Editing a minibinder against a Kallipyga nucleotide pyrophosphohydrolase

The binder covers a surface of the Kallipyga (deoxy)nucleoside triphosphate pyrophosphohydrolase made of tyrosine-bearing loops and neighbouring strands, with charged side chains among them. Two helices of the 63-residue binder lie against the loops, and its tail reaches the strands. All structures and outcomes here are computed, not measured in a laboratory.

Target: MVIDVVVAVFCDRPERPGRIFGTEKGYGPYKGYWEFPGGKVKPGESPEEALRREIREELDVDMEILGLYRKAVHDYPEYRVKLSLYWARPLGEMTLVEAGQGRWLTGEELDPSAWLEGTRPIIEELKEVMGKDSISPDSPLGENADPLQKH

Starting binder: VSRRFVSPEELDRLWDAYLAEVRSNGGELSPAEFRQAQREFIAMMRRAAREAGDDPDDYIPYQ

The predicted pose of the binder on its target:
Amino acid sequence: MVIDVVVAVFCDRPERPGRIFGTEKGYGPYKGYWEFPGGKVKPGESPEEALRREIREELDVDMEILGLYRKAVHDYPEYRVKLSLYWARPLGEMTLVEAGQGRWLTGEELDPSAWLEGTRPIIEELKEVMGKDSISPDSPLGENADPLQKH
Amino acid sequence: VSRRFVSPEELDRLWDAYLAEVRSNGGELSPAEFRQAQREFIAMMRRAAREAGDDPDDYIPYQ
């Protein structure tokens, strides 16, 4: 069984992220673990439609999709997750509907072991990217529609 | 809008009860044993949802 999943990686700048947004699960067997906001693509939805629906449901916000960051595959005992991760920018204040908390996180604050199993390799990758750049007032990077294909 | 098979509060109660039973049989869990308990609980919840005629995917990790 295969589940197609889309998630938003909210960031300040896709080419060199300083911070990304994570949500902590608020209940169940994975309570306290971190994940990106998003969810399952339903029959008849495009990936973009699914992502916009999930972000409105989870965070009560519209967003700008900046581009595909990457895809990943993770196997659980009874199903496979095909994960598509999109760089995005929220178009307003985010209001947590269900998660225990949400936070903007620097690369130093990322602890891969605190994230769901399928996301850990992605967090490891992000720590490499985020922790390498100095912040400069003259940086040409900001949020824009310029996609990153880092993998 | 997806309907949930059980509420968040009930899912917590079911997880707490499951984990307590696992610990009563074997004591403290290693990190690997804890992850296995999470997977087995999810498999159990998926079976229960199918038997109830609900979506088995409502409670599984998607990441």
């Amino acid at each position: 069984m295969v589940i197609d999943v889309v998630v938003a990686v909210f960031c300040d700048r896709p080419e060199r992220p300083g911070r990304i947004f994570g949500t902590e699960k608020g209940y169940g067997p994975y309570k306290g673990y971190w994940e990106f906001p998003g969810g399952k693509v339903k029959p008849g939805e495009s990936p973009e439609e699914a992502l916009r629906r999930e972000i409105r449901e989870e965070l009560d916000v519209d967003m700008e999709i900046l581009g595909l960051y990457r895809k990943a595959v993770h196997d659980y005992p009874e199903y496979r997750v095909k994960l598509s991760l999109y760089w995005a920018r929220p178009l307003g204040e985010m209001t947590l509907v269900e998660a225990g908390q949400g936070r903007w996180l620097t690369g130093e604050e990322l602890d891969p072991s605190a994230w769901l199993e399928g996301t850990r390799p992605i967090i490891e990758e992000l720590k490499e990217v985020m922790g390498k750049d100095s912040i400069s007032p003259d940086s040409p990077l900001g949020e824009n529609a310029d996609p990153l294909q880092k993998h | 809008v997806s309907r949930r098979f059980v509420s968040p509060e009930e899912l917590d109660r079911l997880w707490d009860a499951y984990l307590a039973e696992v610990r009563s049989n074997g004591g403290e869990l290693s990190p690997a044993e804890f992850r296995q308990a999470q997977r087995e609980f999810i498999a159990m919840m998926r079976r229960a949802a199918r038997e109830a005629g609900d979506d088995p995917d409502d409670y599984i990790p998607y990441q």

1. Q38M and R50L edit the binder's second helix. Q38 hydrogen-bonds to the backbone of target P29 and rests against Y30, while R50 has no lasting contact. Does this mutant stick better than the starting design? Prediction: no, it binds worse. M38 touches both target residues but loses the hydrogen bond, a plausible cause, although L50, still without a partner, may contribute.

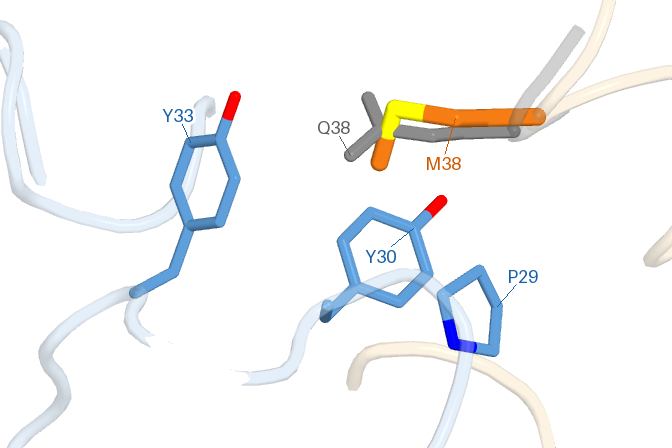
Q38M beside target P29, Y30 and Y33, with the old side chain gray, the new one orange and target residues blue. In every panel, a dashed line is a polar contact in that particular model; some don't hold up in repeat predictions, and the text doesn't count them.

2. D12H changes a first-helix aspartate that touches target Y27, hydrogen-bonds to the G28 backbone and pairs with K31. Q38E turns the glutamine beside target P29 into an acid. What happens to the bound state? Prediction: it is greatly destabilised. No reliable pose emerges, so either edit could be responsible.

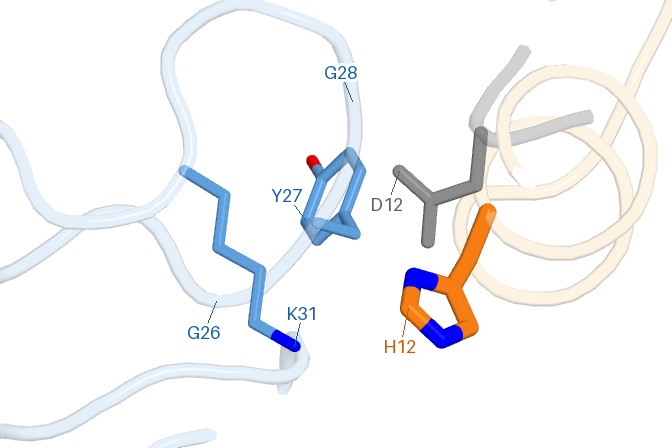
D12H with target G26, Y27, G28 and K31.

3. Y62K replaces a tail tyrosine lying against target I3, V5, G39 and K40. What would you expect it to do to binding? Prediction: probably strengthen it, making this the best design so far. K62 keeps only V5 and K40, and binder D12 loses its salt bridge to target K31. These contacts do not explain the gain.

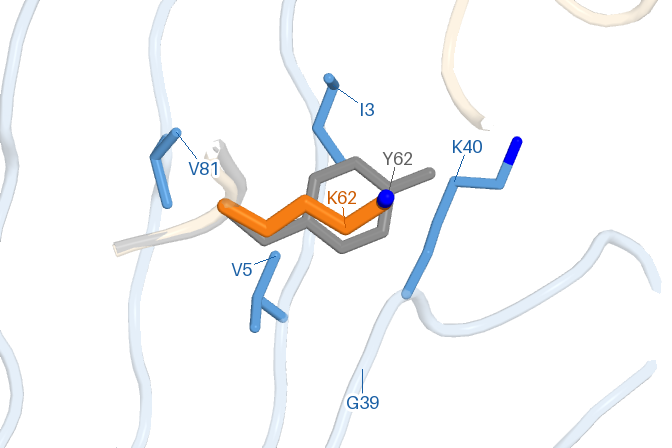
Y62K with target I3, V5, G39, K40 and V81.

4. R39N and F41I both sit in the second helix. R39 touches target P77 and forms a salt bridge with E117, and F41 leans on target P29. How does the mutant compare with the best design so far? Prediction: it falls short. N39 keeps P77 and I41 keeps P29, so losing the link to E117 is a likely cost, though the edits are not separated.

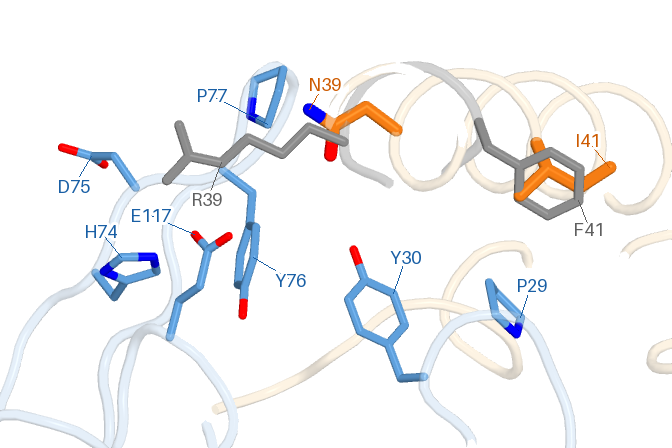
R39N and F41I near target P29, Y30, P77 and E117.

5. P8K replaces a first-helix proline resting on target Y27. Can this mutant out-bind the best design so far? Prediction: no, it ties, and the edit is left out. K8 keeps Y27 and adds a salt bridge to target E98. Such a pair may gain little when water competes for both charges.

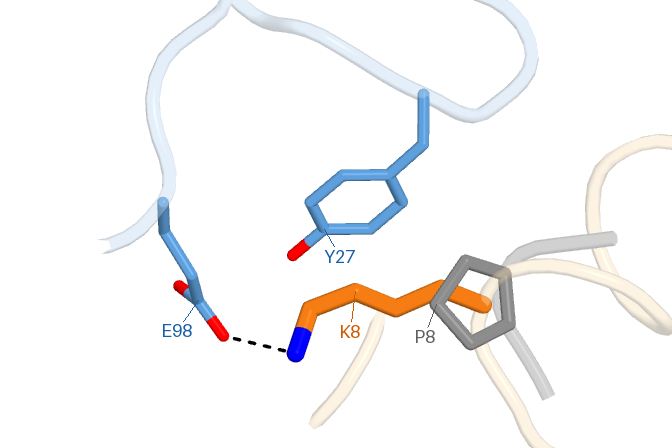
P8K with target Y27 and E98.

6. L11E puts an acid in the first helix, where leucine touches target Y27 and G28. Does it help the binder stick? Prediction: no, binding stays roughly where it was, and L11 remains. E11 keeps both contacts, while binder D12 and D16 gain salt bridges to target K31. The position seems not to require a hydrophobic side chain.

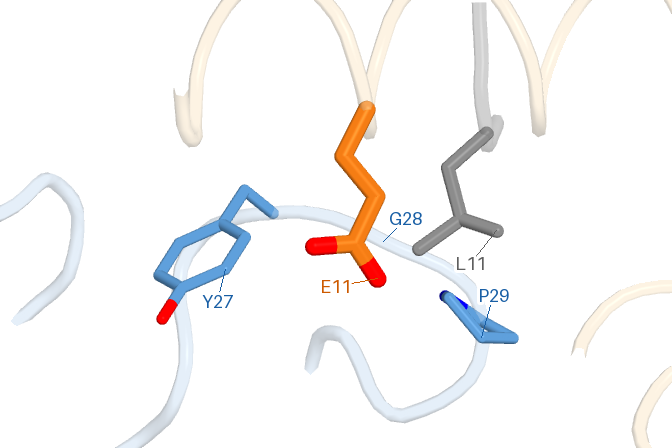
L11E with target Y27, G28 and P29.

7. D55E lengthens a loop aspartate that pairs with target K40. How does the bound state respond? Prediction: it is essentially unaltered, so D55 stays. E55 has no persistent partner, which suggests that this salt bridge is dispensable, perhaps because binder D57 also pairs with K40.

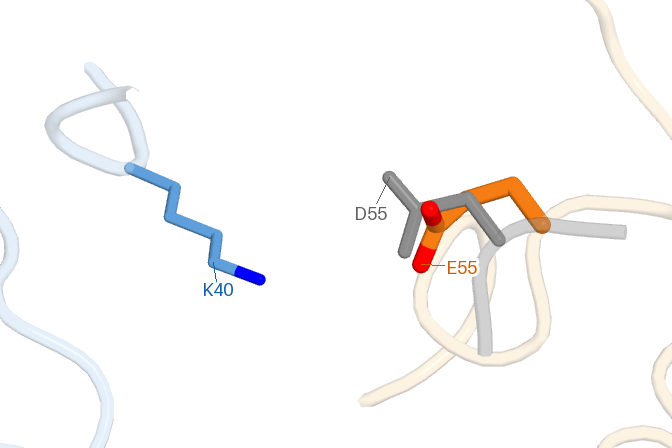
D55E with target K40.

8. W15V shrinks a first-helix residue lying on target P29, and Q38W enlarges the residue that hydrogen-bonds to that proline's backbone. What should this do to binding strength? Prediction: probably weaken it greatly. The binder cannot be placed with confidence. Disturbing two neighbours of P29 may spoil the fit around that loop, but their shares are unknown.

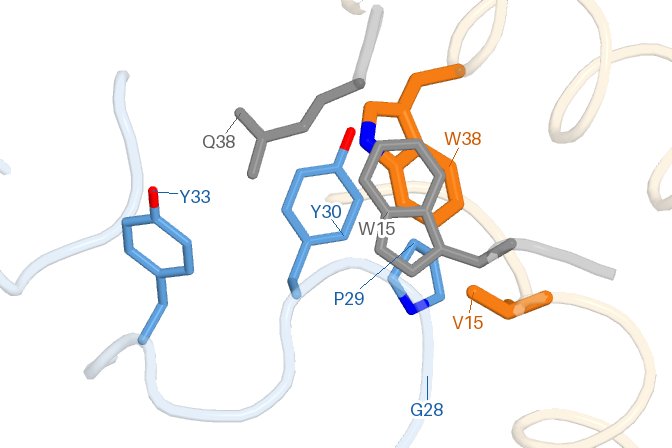
Q38W and W15V with target G28, P29, Y30 and Y33.

9. Q38E swaps the amide beside target P29 and Y30 for an acid, and D55L removes the charge facing target K40. How does the mutant measure up to the best design so far? Prediction: it falls far short, without a dependable pose. Suspicion rests on Q38E, since the D55 salt bridge seemed expendable and charged glutamate cannot donate a hydrogen bond to a backbone carbonyl. Neither edit is tested alone, however.

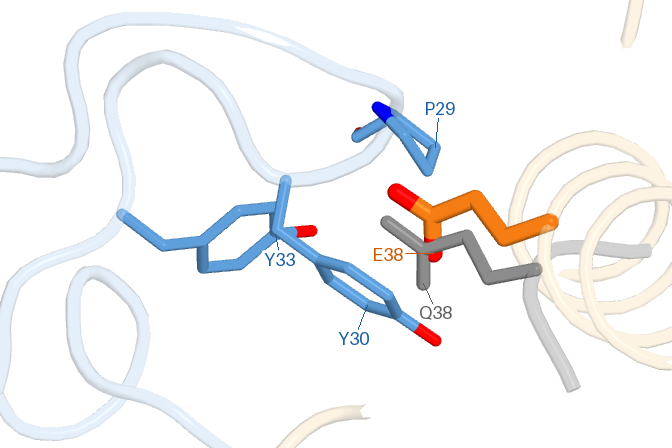
Q38E with target P29, Y30 and Y33.

10. D12I replaces the aspartate that touches target Y27 and hydrogen-bonds to G28. F34Y adds a hydroxyl to a second-helix ring that grazes target Y33. Can this mutant out-bind the best design so far? Prediction: no, it is far behind. I12 keeps Y27 but loses the hydrogen bond, and Y34 only brushes target P29. The missing bond is a likely cause, though F34Y may add to it.

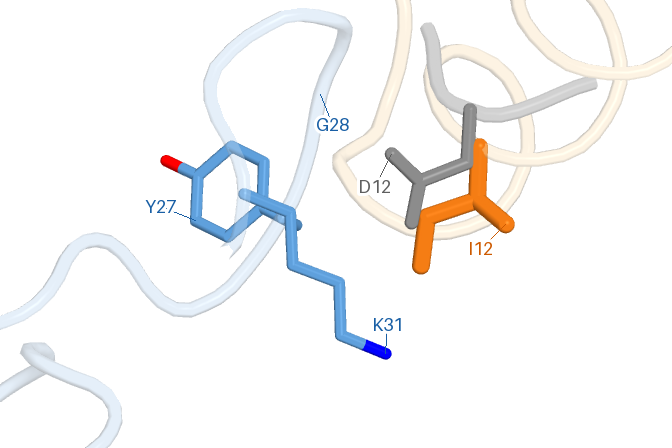
D12I with target Y27, G28 and K31.

11. S30T changes a loop serine with no regular target contact, and I60A trims a tail residue resting on target Y79. Does the binder stick better? Prediction: yes, and both edits join the best design so far. T30 still has no partner and A60 still touches Y79, so the contacts leave the improvement unexplained and credit neither edit.

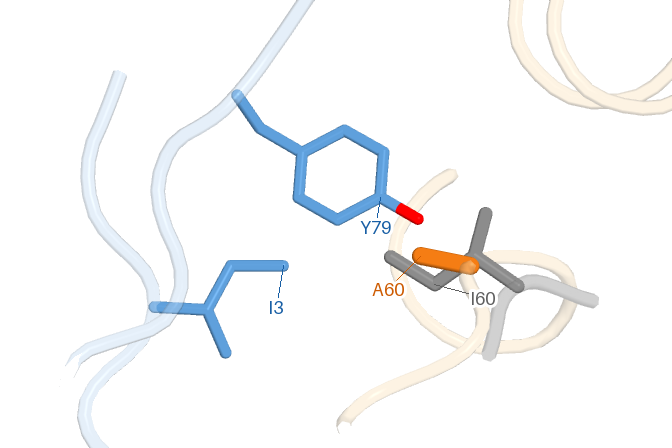
I60A with target I3 and Y79.

12. D12E keeps the charge but lengthens the side chain beside target Y27 and G28. What is the effect on the bound state? Prediction: it is destabilised. E12 keeps the G28 hydrogen bond and gains a salt bridge to target K31, but leaves Y27. With the histidine and isoleucine mutants in mind, aspartate's short reach and polar tip both appear to matter.

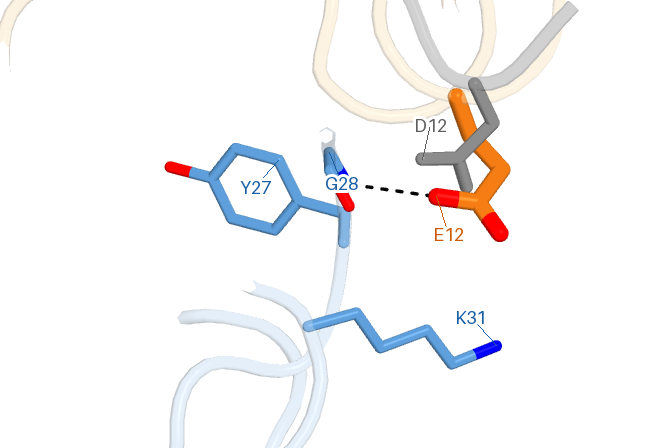
D12E with target Y27, G28 and K31.

13. P8K returns at the proline on target Y27, now with R39Y at the arginine that touches target P77 and pairs with E117. What would you expect for binding? Prediction: probably stronger, and both edits are carried forward. K8 again pairs with target E98, while Y39 lies against target Y76, P77 and E117 and hydrogen-bonds to E117. Since P8K alone tied in an earlier design, the tyrosine's broader contact probably supplies the gain.

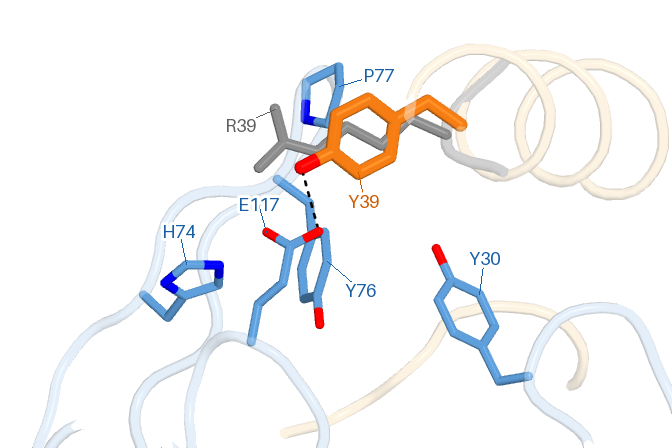
R39Y with target Y30, H74, Y76, P77 and E117.

14. Q38S shortens the glutamine that hydrogen-bonds to target P29 and rests against Y30. How does this mutant compare with the best design so far? Prediction: it falls short. S38 barely reaches either residue and the hydrogen bond is gone. This lone edit supports what the paired ones suggest, that glutamine's length and amide suit this site.

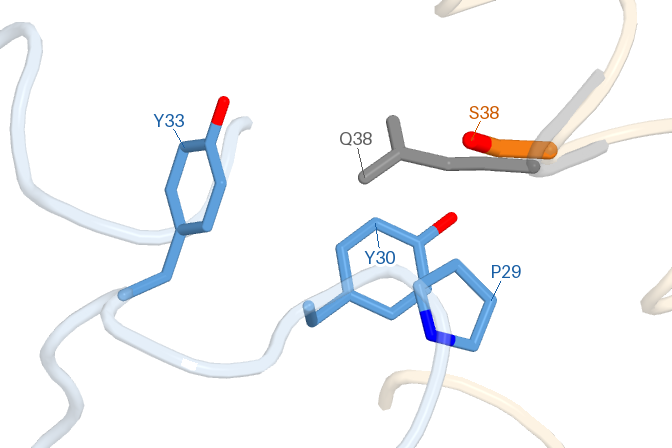
Q38S with target P29, Y30 and Y33.

15. P61E and Q63L alter the tail's end. P61 touches target Y30, Y76 and Y79. Q63 nestles among target V7, E35, F36, L83 and L116, hydrogen-bonding to E35, T119 and the F36 backbone, and through its own backbone to Y76. Can the mutant out-bind the best design so far? Prediction: no, it falls far short. E61 keeps a backbone bond to Y79 but no longer packs against it, and L63 shifts toward target H74, V81 and G118. Losing glutamine's polar network probably hurts, as may losing proline's rigidity.

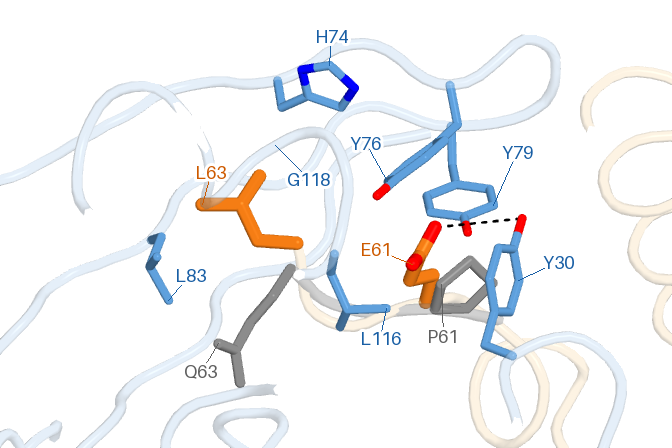
Q63L and P61E near target Y30, H74, Y76, Y79, L83 and G118.

16. K62Y restores tyrosine where lysine touches target V5 and K40, and Q63P replaces the glutamine bonded to target E35, F36, Y76 and T119. Does this make the binder stick better? Prediction: no, it binds worse. Y62 regains target I3, while P63 touches V81, L83 and G118 without hydrogen bonds. Both edits may cost something, since one reverses an earlier gain and the other removes a polar anchor.

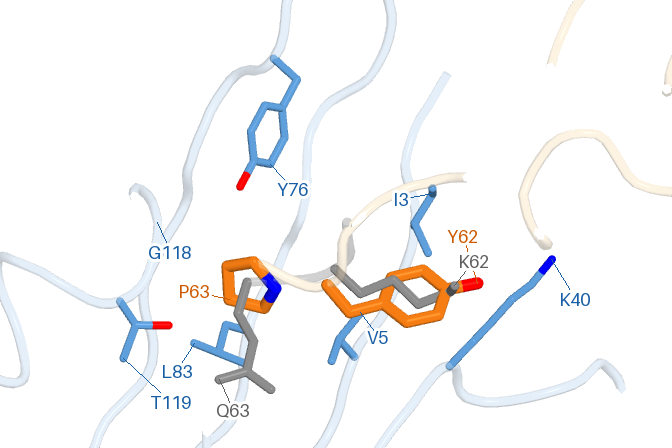
Q63P and K62Y near target I3, V5, K40, Y76, L83 and T119.

The overall best is mutant 13, which carries P8K, S30T, R39Y, I60A and Y62K. It is predicted to bind far better than the starting design, with a confidently modelled interface.

Final binder: VSRRFVSKEELDRLWDAYLAEVRSNGGELTPAEFRQAQYEFIAMMRRAAREAGDDPDDYAPKQ

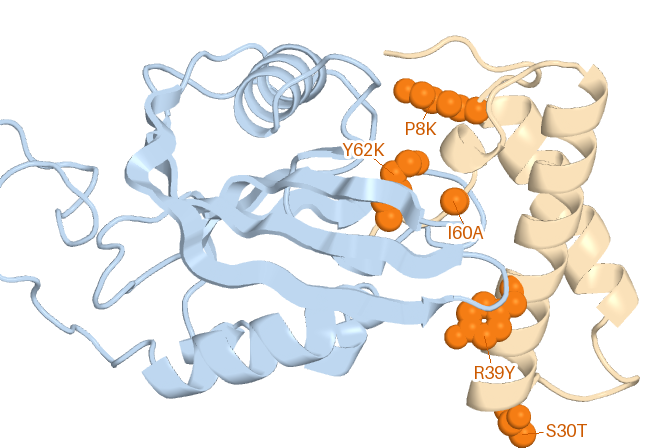
The final complex, with the target pale blue, the binder pale orange and side chains that differ from the start as orange spheres.

Along the target's Y27 to Y30 loop, the predictions favor short, polar side chains only where they reach their partners: aspartate at binder position 12 for the G28 backbone, but the longer glutamine at 38 for the P29 backbone. Binder W15, F41 and I42 supply hydrophobic cover around P29. Against target Y76, P77 and E117, tyrosine appears best among the residues tried at 39.

In the tail, they favor lysine over tyrosine at 62 and keeping P61 and Q63, although the evidence for those two comes from paired edits. Alanine suffices at 60, and binder positions 8, 11 and 55 tolerate the single edits tried. The modelled results argue against giving up fitted hydrogen bonds for hydrophobic bulk, placing an acid at 38, or relying on extra salt bridges to target K31 or E98 to improve binding.